User: What surface does this nanobody cover? Its target is an EPS-associated transcriptional regulator of the MarR family, from Sphingomonadales.

Target sequence: MVSDKIAQQRDDVHFRVLRLLEARPDASQREIAEELGVSLGAINFCVKALIDKGHIKLANFKASKNKLGYVYVLTPEGIGHRAQLAAGFIKRKMAEFEAIQAELEQLRGEFDEDQAGLARE

Starting nanobody: QVQLVESGGGLVQPGRSLRLSCAASGYDLSILPMAWYRQAPGKQRELVASILIDGDTDYADSVKGRFTISRDNGKNTVYLQMNSLKPEDTAVYYCNVDNSDYWGQGTQVTVSS

Predicted starting complex, target first:
Amino acid sequence: MVSDKIAQQRDDVHFRVLRLLEARPDASQREIAEELGVSLGAINFCVKALIDKGHIKLANFKASKNKLGYVYVLTPEGIGHRAQLAAGFIKRKMAEFEAIQAELEQLRGEFDEDQAGLARE
Amino acid sequence: QVQLVESGGGLVQPGRSLRLSCAASGYDLSILPMAWYRQAPGKQRELVASILIDGDTDYADSVKGRFTISRDNGKNTVYLQMNSLKPEDTAVYYCNVDNSDYWGQGTQVTVSS
């Protein structure tokens, strides 16, 4: 229903954030928001939820005197959660792809019929 | 809309104290790693103090024991308490969130006899 779609959208954002941070642990929340096309406030909320649930944490390390020395680290629980989210994410993206493909095939057929009608005149 | 505003700077004599503030609107600072940086004329900007979302803090050696970073989540504000100020602390002070490449105007601190 509507609540299922909201939860699925939240899960997809969580999956994309976890995947991004696994590849780029030093990404800022602004960089995450820009890359995913999601508002900074939504990323801020997502990161808080992931930290509260123990899926990610901040880890300090020494850096240059010109940069704050920390990264986001996926915990074993976070890696497992990312894996649990992946199947649903892929399934939803495949369904979107199939729907777009079907719509384009229908529109192409309509265009071909319109062109055939114009040519008989 | 997200905005960060530094304040609390001024001209003070050596040995005095100042408290800098970094206030935010548009998102929750309590879930962001925060830092204070400073830049003296002709020098590179340097990290002064940091606070992580779990409350861990760190300080540059030159200010350890004199400066304290803290946050007030009720006011969505981060502070830098600067005690026992020295002339070498003279700089423009900036707050920064989450290693952002955005820098505001900062707040000037001048320590002079």
């Amino acid at each position: 229903m509507v609540s299922d779609k909201i939860a699925q959208q939240r899960d997809d954002v969580h999956f994309r954030v976890l995947r991004l941070l696994e590849a780029r642990p030093d990404a800022s929340q602004r960089e995450i928001a820009e890359e995913l096309g999601v508002s900074l406030g939504a990323i801020n909320f997502c990161v808080k939820a992931l930290i509260d649930k123990g899926h990610i944490k901040l880890a300090n390390f020494k850096a240059s005197k010109n940069k704050l020395g920390y990264v986001y680290v996926l915990t074993p629980e976070g890696i497992g959660h990312r894996a649990q989210l992946a199947a649903g994410f892929i399934k939803r993206k495949m369904a979107e792809f199939e729907a777009i493909q079907a719509e384009l095939e229908q529109l192409r057929g309509e265009f071909d019929e319109d062109q055939a009608g114009l040519a008989r005149e | 809309q997200v905005q960060l505003v530094e304040s609390g700077g001024g001209l003070v004599q050596p040995g005095r104290s100042l408290r800098l503030s970094c206030a935010a609107s548009g998102y929750d600072l309590s879930i962001l790693p925060m830092a204070w940086y400073r830049q003296a004329p002709g020098k590179q900007r340097e990290l002064v103090a940091s606070i992580l979302i779990d409350g861990d803090t760190d300080y540059a050696d030159s200010v350890k024991g004199r400066f304290t970073i803290s946050r007030d989540n009720g006011k969505n504000t981060v502070y830098l308490q600067m005690n026992s100020l020295k002339p070498e602390d003279t700089a423009v002070y900036y707050c920064n969130v989450d290693n952002s490449d955005y820098w505001g105007q900062g707040t000037q601190v001048t320590v002079s006899s």

Reply: The site spans helices, strands and nearby loops, mixing hydrophobic side chains with polar and positively charged ones. The starting nanobody has no reliably predicted position on the target. All structures here, and all verdicts on whether a mutation helps or hurts binding, are computed rather than measured.

User: What do I31F in CDR1 and D98N in CDR3 do?

Reply: Together they are predicted to improve binding. The binder now takes a defined pose, with its Phe31 against the target's helical Asn44, Val47, Lys48 and Ile51, and its Asn98 grazing target Ser28, Gln29 and Tyr70. An aromatic ring plausibly suits that partly hydrophobic helix face, though neither mutation is tested alone. This becomes the parent, the best design so far, on which the next step builds.

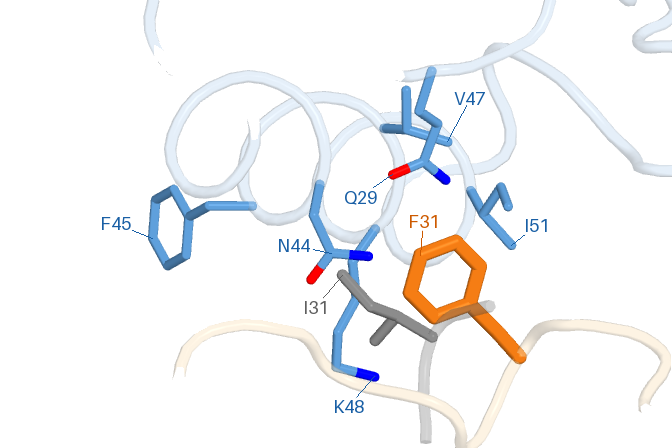
I31F is shown with the old side chain gray, the new one orange, and target residues including Asn44, Val47, Lys48 and Ile51 blue. In every panel, a dashed line is a polar contact in that particular model; some don't hold up in repeat predictions, and the text doesn't count them.

User: What about G26K, P33K, L52F and D101A?

Reply: That variant ranks far lower, and the parent stays. In the parent, Gly26 brushes target Gly41, Pro33 rests on target Leu58 and Tyr70, and CDR2's Leu52 meets target Asn60 and Leu68. Binder Asp101 forms a salt bridge and a backbone hydrogen bond with target Arg30. The variant cannot be placed reliably, perhaps because added positive charge suits this basic surface poorly.

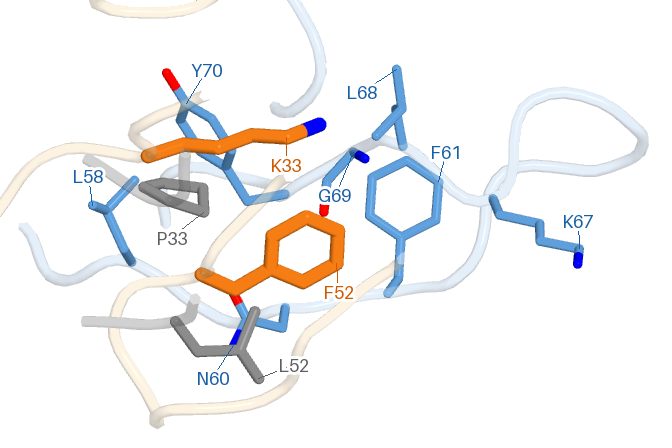
P33K and L52F appear with target Leu58, Asn60, Leu68 and Tyr70.

User: And N99S, in CDR3?

Reply: Predicted affinity is higher, so Ser99 is kept. Binder Asn99 only skims target Lys67, Leu68 and Gly69, whereas serine settles against Lys67. Binder Ala35 gains contact with target Leu68, and binder Val97 with target Tyr70. The binder's Asp101 trades its salt bridge with target Arg30 for a hydrogen bond to that residue's backbone. The smaller side chain may let the loop sit closer.

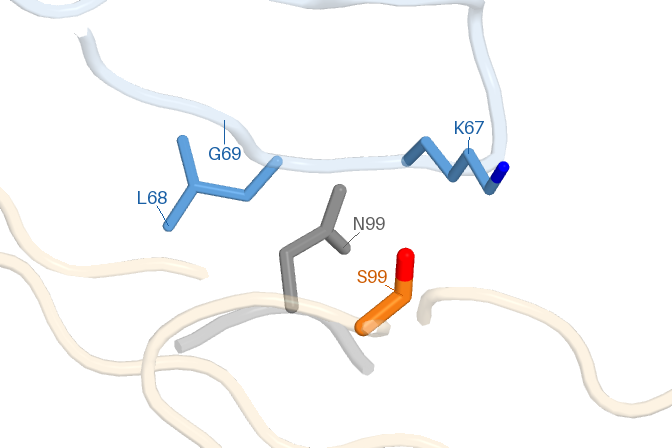
N99S is drawn beside target Lys67, Leu68 and Gly69.

User: How does S30I fare?

Reply: It is strongly disfavored by the calculation and is dropped. Ser30 in CDR1 makes only glancing contact with target Lys48, yet isoleucine leaves no trustworthy pose. That contact does not explain so large an effect.

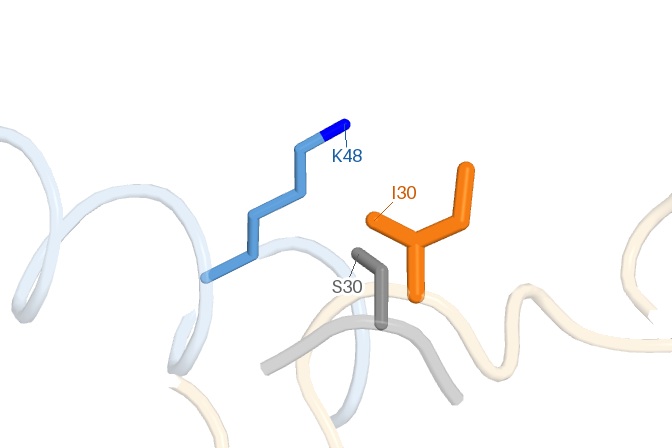
S30I is shown near target Lys48.

User: What happens with Y27F and D28T in CDR1?

Reply: The pair ranks lower, leaving the parent in place. Binder Tyr27 hydrogen-bonds to target Gln29 and lies against Gln29, Leu40 and Asn44; phenylalanine keeps only Asn44. Binder Thr28, like aspartate, contacts target Lys48 and makes a backbone hydrogen bond to target Asn44. Binder Ala35 and Ser99 lose their packing. The missing hydroxyl is a plausible cause, though it is not isolated.

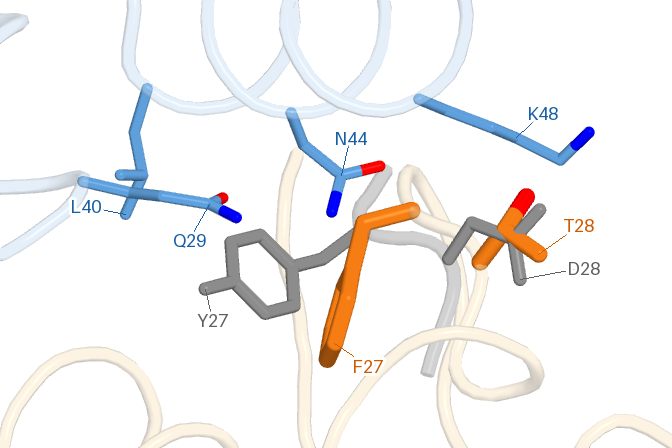
Y27F and D28T appear with target Gln29, Leu40, Asn44 and Lys48.

User: And Y27F paired with P33L?

Reply: This step is predicted to impair binding and is not kept. Binder Phe27 again lacks the bond to target Gln29. Binder Pro33 touches target Leu68 and Tyr70, while leucine reaches only Leu68. A hydrogen bond to the target's Leu68 backbone passes from binder Tyr37 to Ser99, and binder Ala35 and Val97 lose contacts.

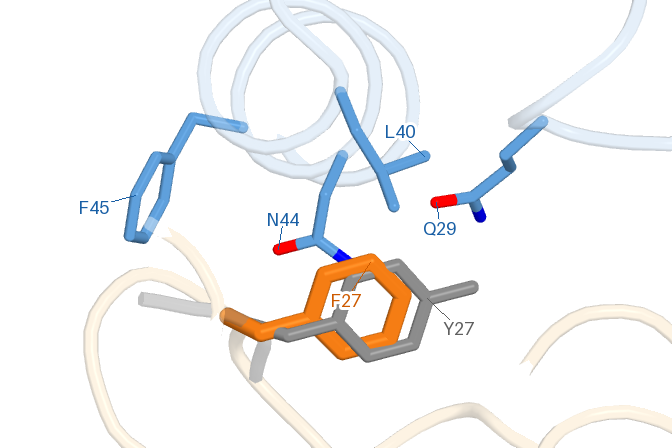
Y27F is drawn with target Gln29, Leu40, Asn44 and Phe45.

User: What about Y27K with P33T?

Reply: By the model, that design is much less likely to bind, so the parent stands. No dependable pose remains. Lysine cannot reproduce binder Tyr27's ring against target Leu40 and Asn44, and threonine removes the rigid proline beside target Leu68 and Tyr70; either could matter.

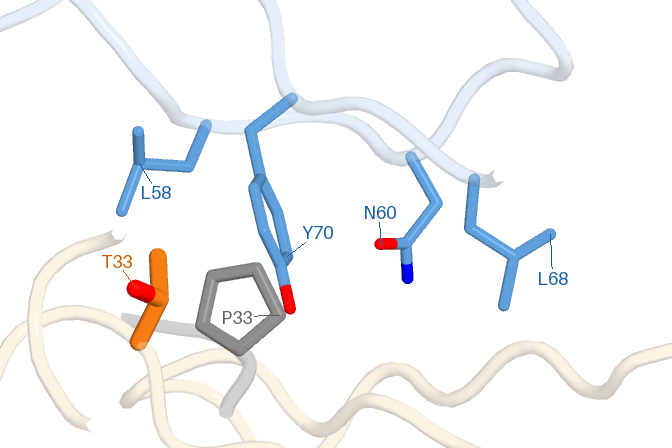
P33T is shown with target Leu58, Asn60, Leu68 and Tyr70.

User: How do P33I, L52I, I53L and S100G do together?

Reply: Predicted affinity is far lower, and none is kept. The pose shifts: binder Ile33 meets target Leu58 in place of Leu68, binder Ile52 adds that same Leu58, and binder position 53 moves to target Lys48. Binder Gly100 loses serine's backbone hydrogen bond to target Arg30. Framework Val2, Ala35 and Tyr37 also lose contacts, which gains elsewhere, including a restored salt bridge to target Arg30, apparently fail to offset.

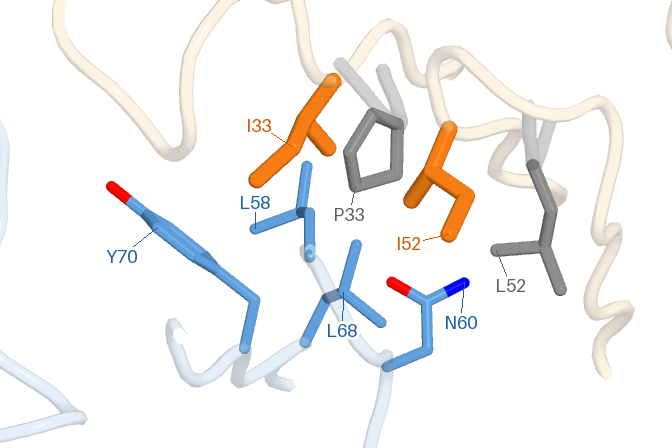
P33I and L52I appear beside target Leu58, Asn60, Leu68 and Tyr70.

User: What of S100T and Y102M in CDR3?

Reply: The calculation favors them, and both join the parent. Binder Thr100 gives up the backbone bond to target Arg30 and grazes target Ser28, while binder position 102 moves its light touch from target Arg30 to Leu40. Binder Leu32 gains target Tyr70, but binder Ala35, Val97 and Asp101 each lose an interaction. These contacts do not readily explain the gain.

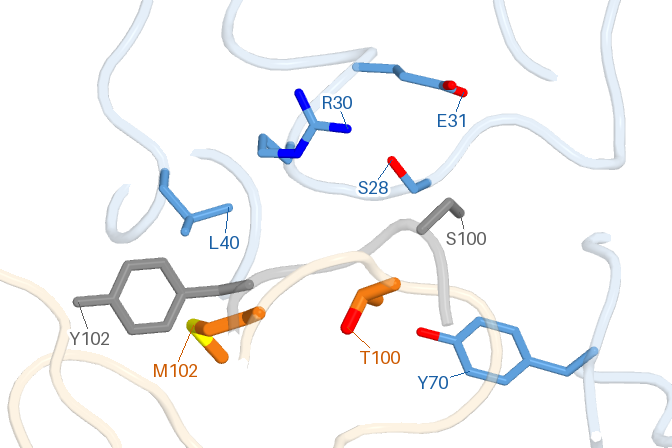
S100T and Y102M are drawn with target Ser28, Arg30, Leu40 and Tyr70.

User: What does Y27F do alongside L32Y?

Reply: The combination ranks far lower and is discarded, with no reliable placement on the target. Binder position 27 loses the hydroxyl that bonds to target Gln29, and tyrosine may be too bulky where binder Leu32 meets target Tyr70.

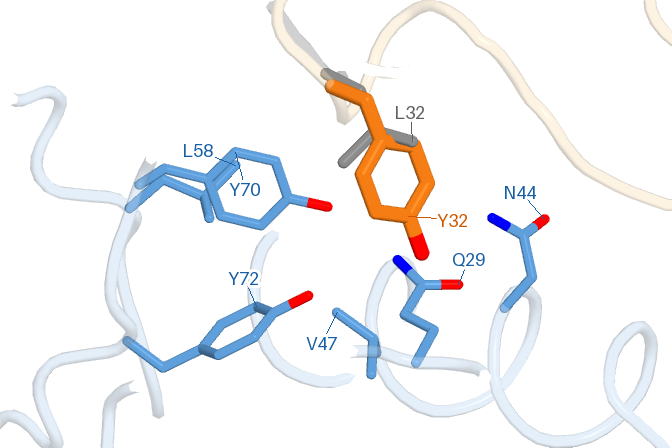
L32Y is laid onto the parent's pose, with target Gln29, Val47, Leu58 and Tyr70 among the residues drawn.

User: And Y27H with D101Y?

Reply: They are predicted to impair binding greatly, so the parent is unchanged. Binder His27 still touches target Leu40 and Asn44, but hydrogen-bonds to Asn44 instead of Gln29. Binder Tyr101 adds target Ser28 to its Arg30 contact, and binder Leu32 leaves target Tyr70. Losing the Gln29 bond or the negative charge near Arg30 could be responsible.

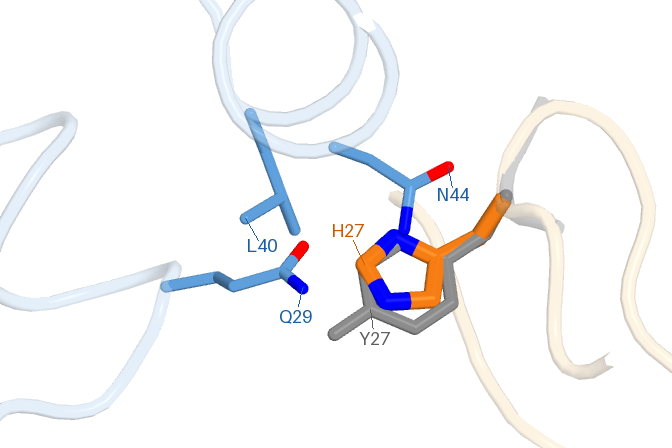
Y27H is shown with target Gln29, Leu40 and Asn44.

User: How about D28E alone?

Reply: Predicted affinity is lower, and aspartate stays. Binder Glu28 keeps the same charge, the backbone bond to target Asn44 and the contact with target Lys48, so the contacts leave the drop unexplained.

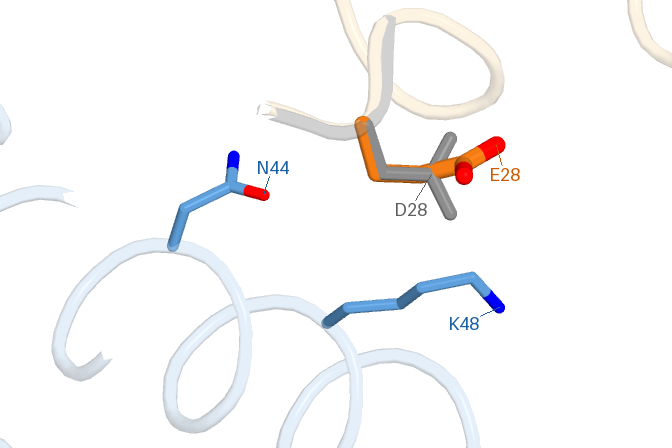
D28E appears beside target Asn44 and Lys48.

User: And D101N alone?

Reply: It is disfavored by the calculation and set aside. Binder Asp101 sits against target Arg30, which asparagine hardly reaches, although binder Pro33 gains target Asn60 and Leu58. Since the two side chains are similar in size, the negative charge probably helps near this arginine.

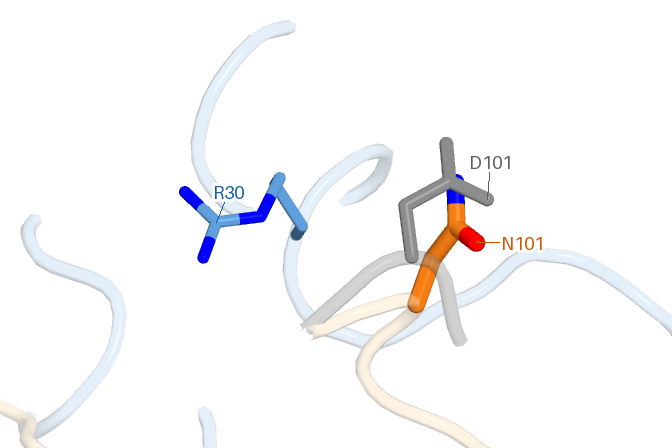
D101N is drawn with target Arg30.

User: What follows from F31Q and V97Y?

Reply: The model makes this variant far less likely to bind, and it is dropped. No convincing pose emerges. Glutamine is probably a poor substitute for binder Phe31 against target Val47 and Ile51, but tyrosine could also crowd the spot where CDR3's Val97 skims target Tyr70.

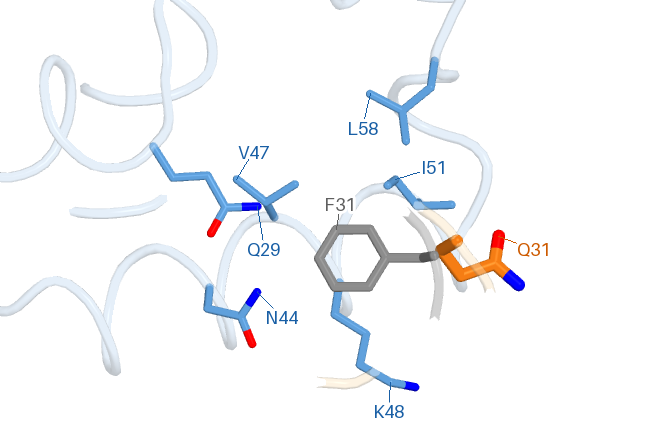
F31Q is shown with target Asn44, Val47, Lys48 and Ile51.

User: What about D28T with P33L?

Reply: This step ranks far lower, so the parent holds. Binder Thr28 preserves aspartate's contacts. Binder Leu33 meets target Asn60 and Leu68 instead of Tyr70, which binder Leu32 also leaves. That loss of aromatic contact may contribute, despite a new salt bridge from binder Asp61 to target Lys65.

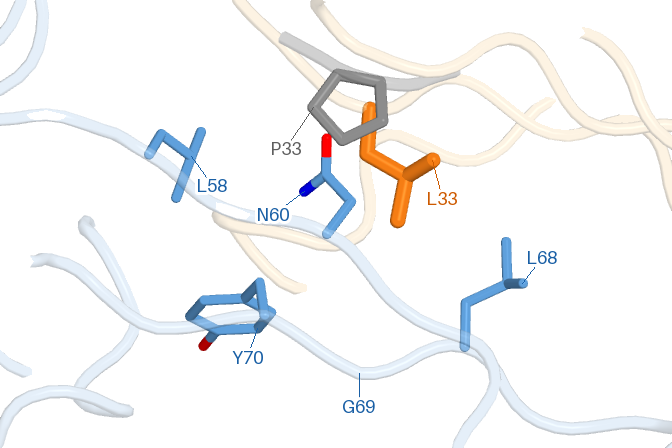
P33L appears with target Leu58, Asn60, Leu68 and Tyr70.

User: How does V97F fare?

Reply: It is predicted to impair binding, and valine is retained. Binder Val97 lightly touches target Tyr70, whereas phenylalanine finds no consistent target contact. The ring may simply fit poorly at the base of CDR3.

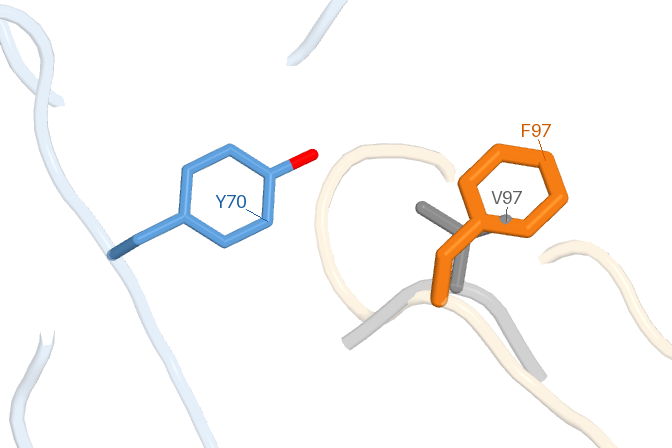
V97F is drawn near target Tyr70.

User: And P33W with N98L?

Reply: Predicted affinity is much lower, and neither is kept. Binder Trp33 adds target Asn60 and Leu68, plus a backbone hydrogen bond to target Tyr70. However, binder Leu98 only grazes target Leu68, where asparagine rests firmly. Binder Tyr27, Leu47 and Leu52 lose packing with target Gln29, Asn66 and Asn60, respectively. The large ring may gain its contacts at the expense of others.

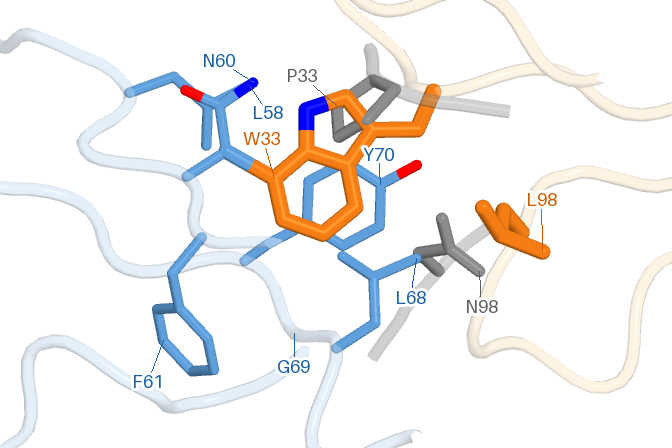
P33W and N98L are shown with target Asn60, Leu68, Gly69 and Tyr70.

User: What do D28T, P33L, L52D and I53T do together?

Reply: They rank higher and form the new parent. Binder Thr28 keeps its contacts, and binder Leu33 again moves from target Tyr70 to Asn60 and Leu68. In CDR2, Asp52 and Thr53 let go of target Asn60, Leu68 and Leu58. Binder Asn98 now hydrogen-bonds to target Asn60 and the Gly69 backbone, and binder Leu47 gains target Leu68, while binder Tyr27 and Leu32 lose some packing.

D28T with P33L ranks far lower on the same parent, so the CDR2 pair makes the difference. Perhaps it frees room around target Asn60 for the binder's Leu33 and Asn98.

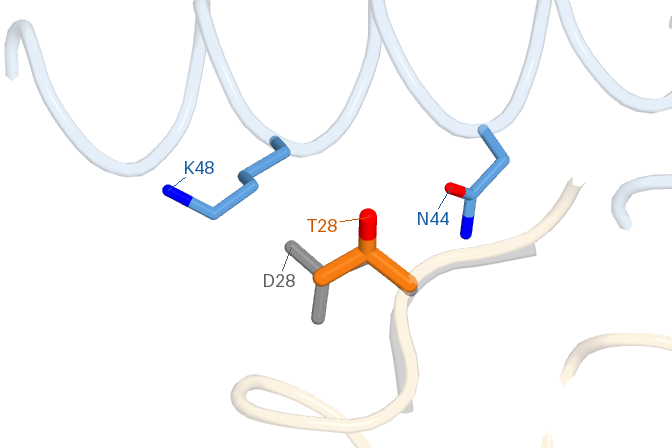
D28T appears with target Asn44 and Lys48.

User: What about Y27R, F31M, S99Q and T100F?

Reply: The calculation strongly disfavors them, and the parent remains. The variant has no credible pose. It replaces the CDR1 rings that flank target Asn44 and enlarges binder Ser99 and Thr100, whose backbones in the parent pair with those of target Gln29 and Arg30. Any of these mutations could contribute.

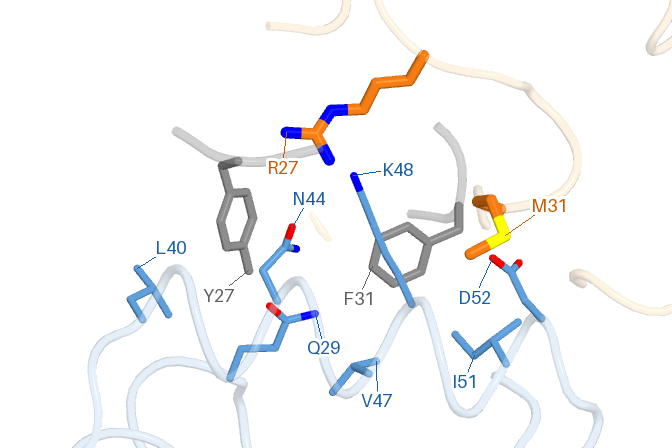
F31M and Y27R are drawn with target Gln29, Leu40, Asn44, Val47 and Ile51.

User: Which design is best overall?

Reply: The one carrying D28T, I31F, P33L, L52D, I53T, D98N, N99S, S100T and Y102M. It ranks far higher than the start, and its interface is predicted with moderate confidence.

Its sequence: QVQLVESGGGLVQPGRSLRLSCAASGYTLSFLLMAWYRQAPGKQRELVASIDTDGDTDYADSVKGRFTISRDNGKNTVYLQMNSLKPEDTAVYYCNVNSTDMWGQGTQVTVSS

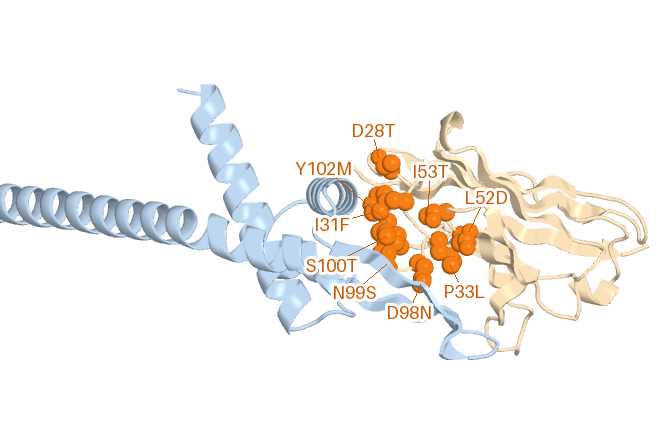
The whole complex is shown with the target pale blue, the binder pale orange, and side chains that differ from the start as orange spheres.

User: So what does this target want from a binder?

Reply: The predictions favor aromatic residues in CDR1: Phe31 against target Asn44, Val47, Lys48 and Ile51, and Tyr27 with its hydroxyl available to target Gln29. Binder position 28 bonds to target Asn44 through its backbone, and favored designs carry aspartate or threonine there.

In CDR3 they favor compact polar residues. Asn98 bonds to target Asn60 and Gly69, Ser99 and Thr100 pair with the target backbone at Gln29 and Arg30, and Asp101 supplies negative charge near that arginine. Hydrophobic side chains complete the interface, with binder Val2 and Met102 on target Leu40 and binder Leu33 and Leu47 on target Leu68, while binder Asp58 forms a salt bridge with target Lys62.

In the binder, the predictions argue against Ile30, Glu28, Phe97 and Asn101. Every variant replacing Tyr27 or Phe31 also ranks lower, though always with other mutations present. Leu33 is favored only alongside polar Asp52 and Thr53, so those positions are best chosen together.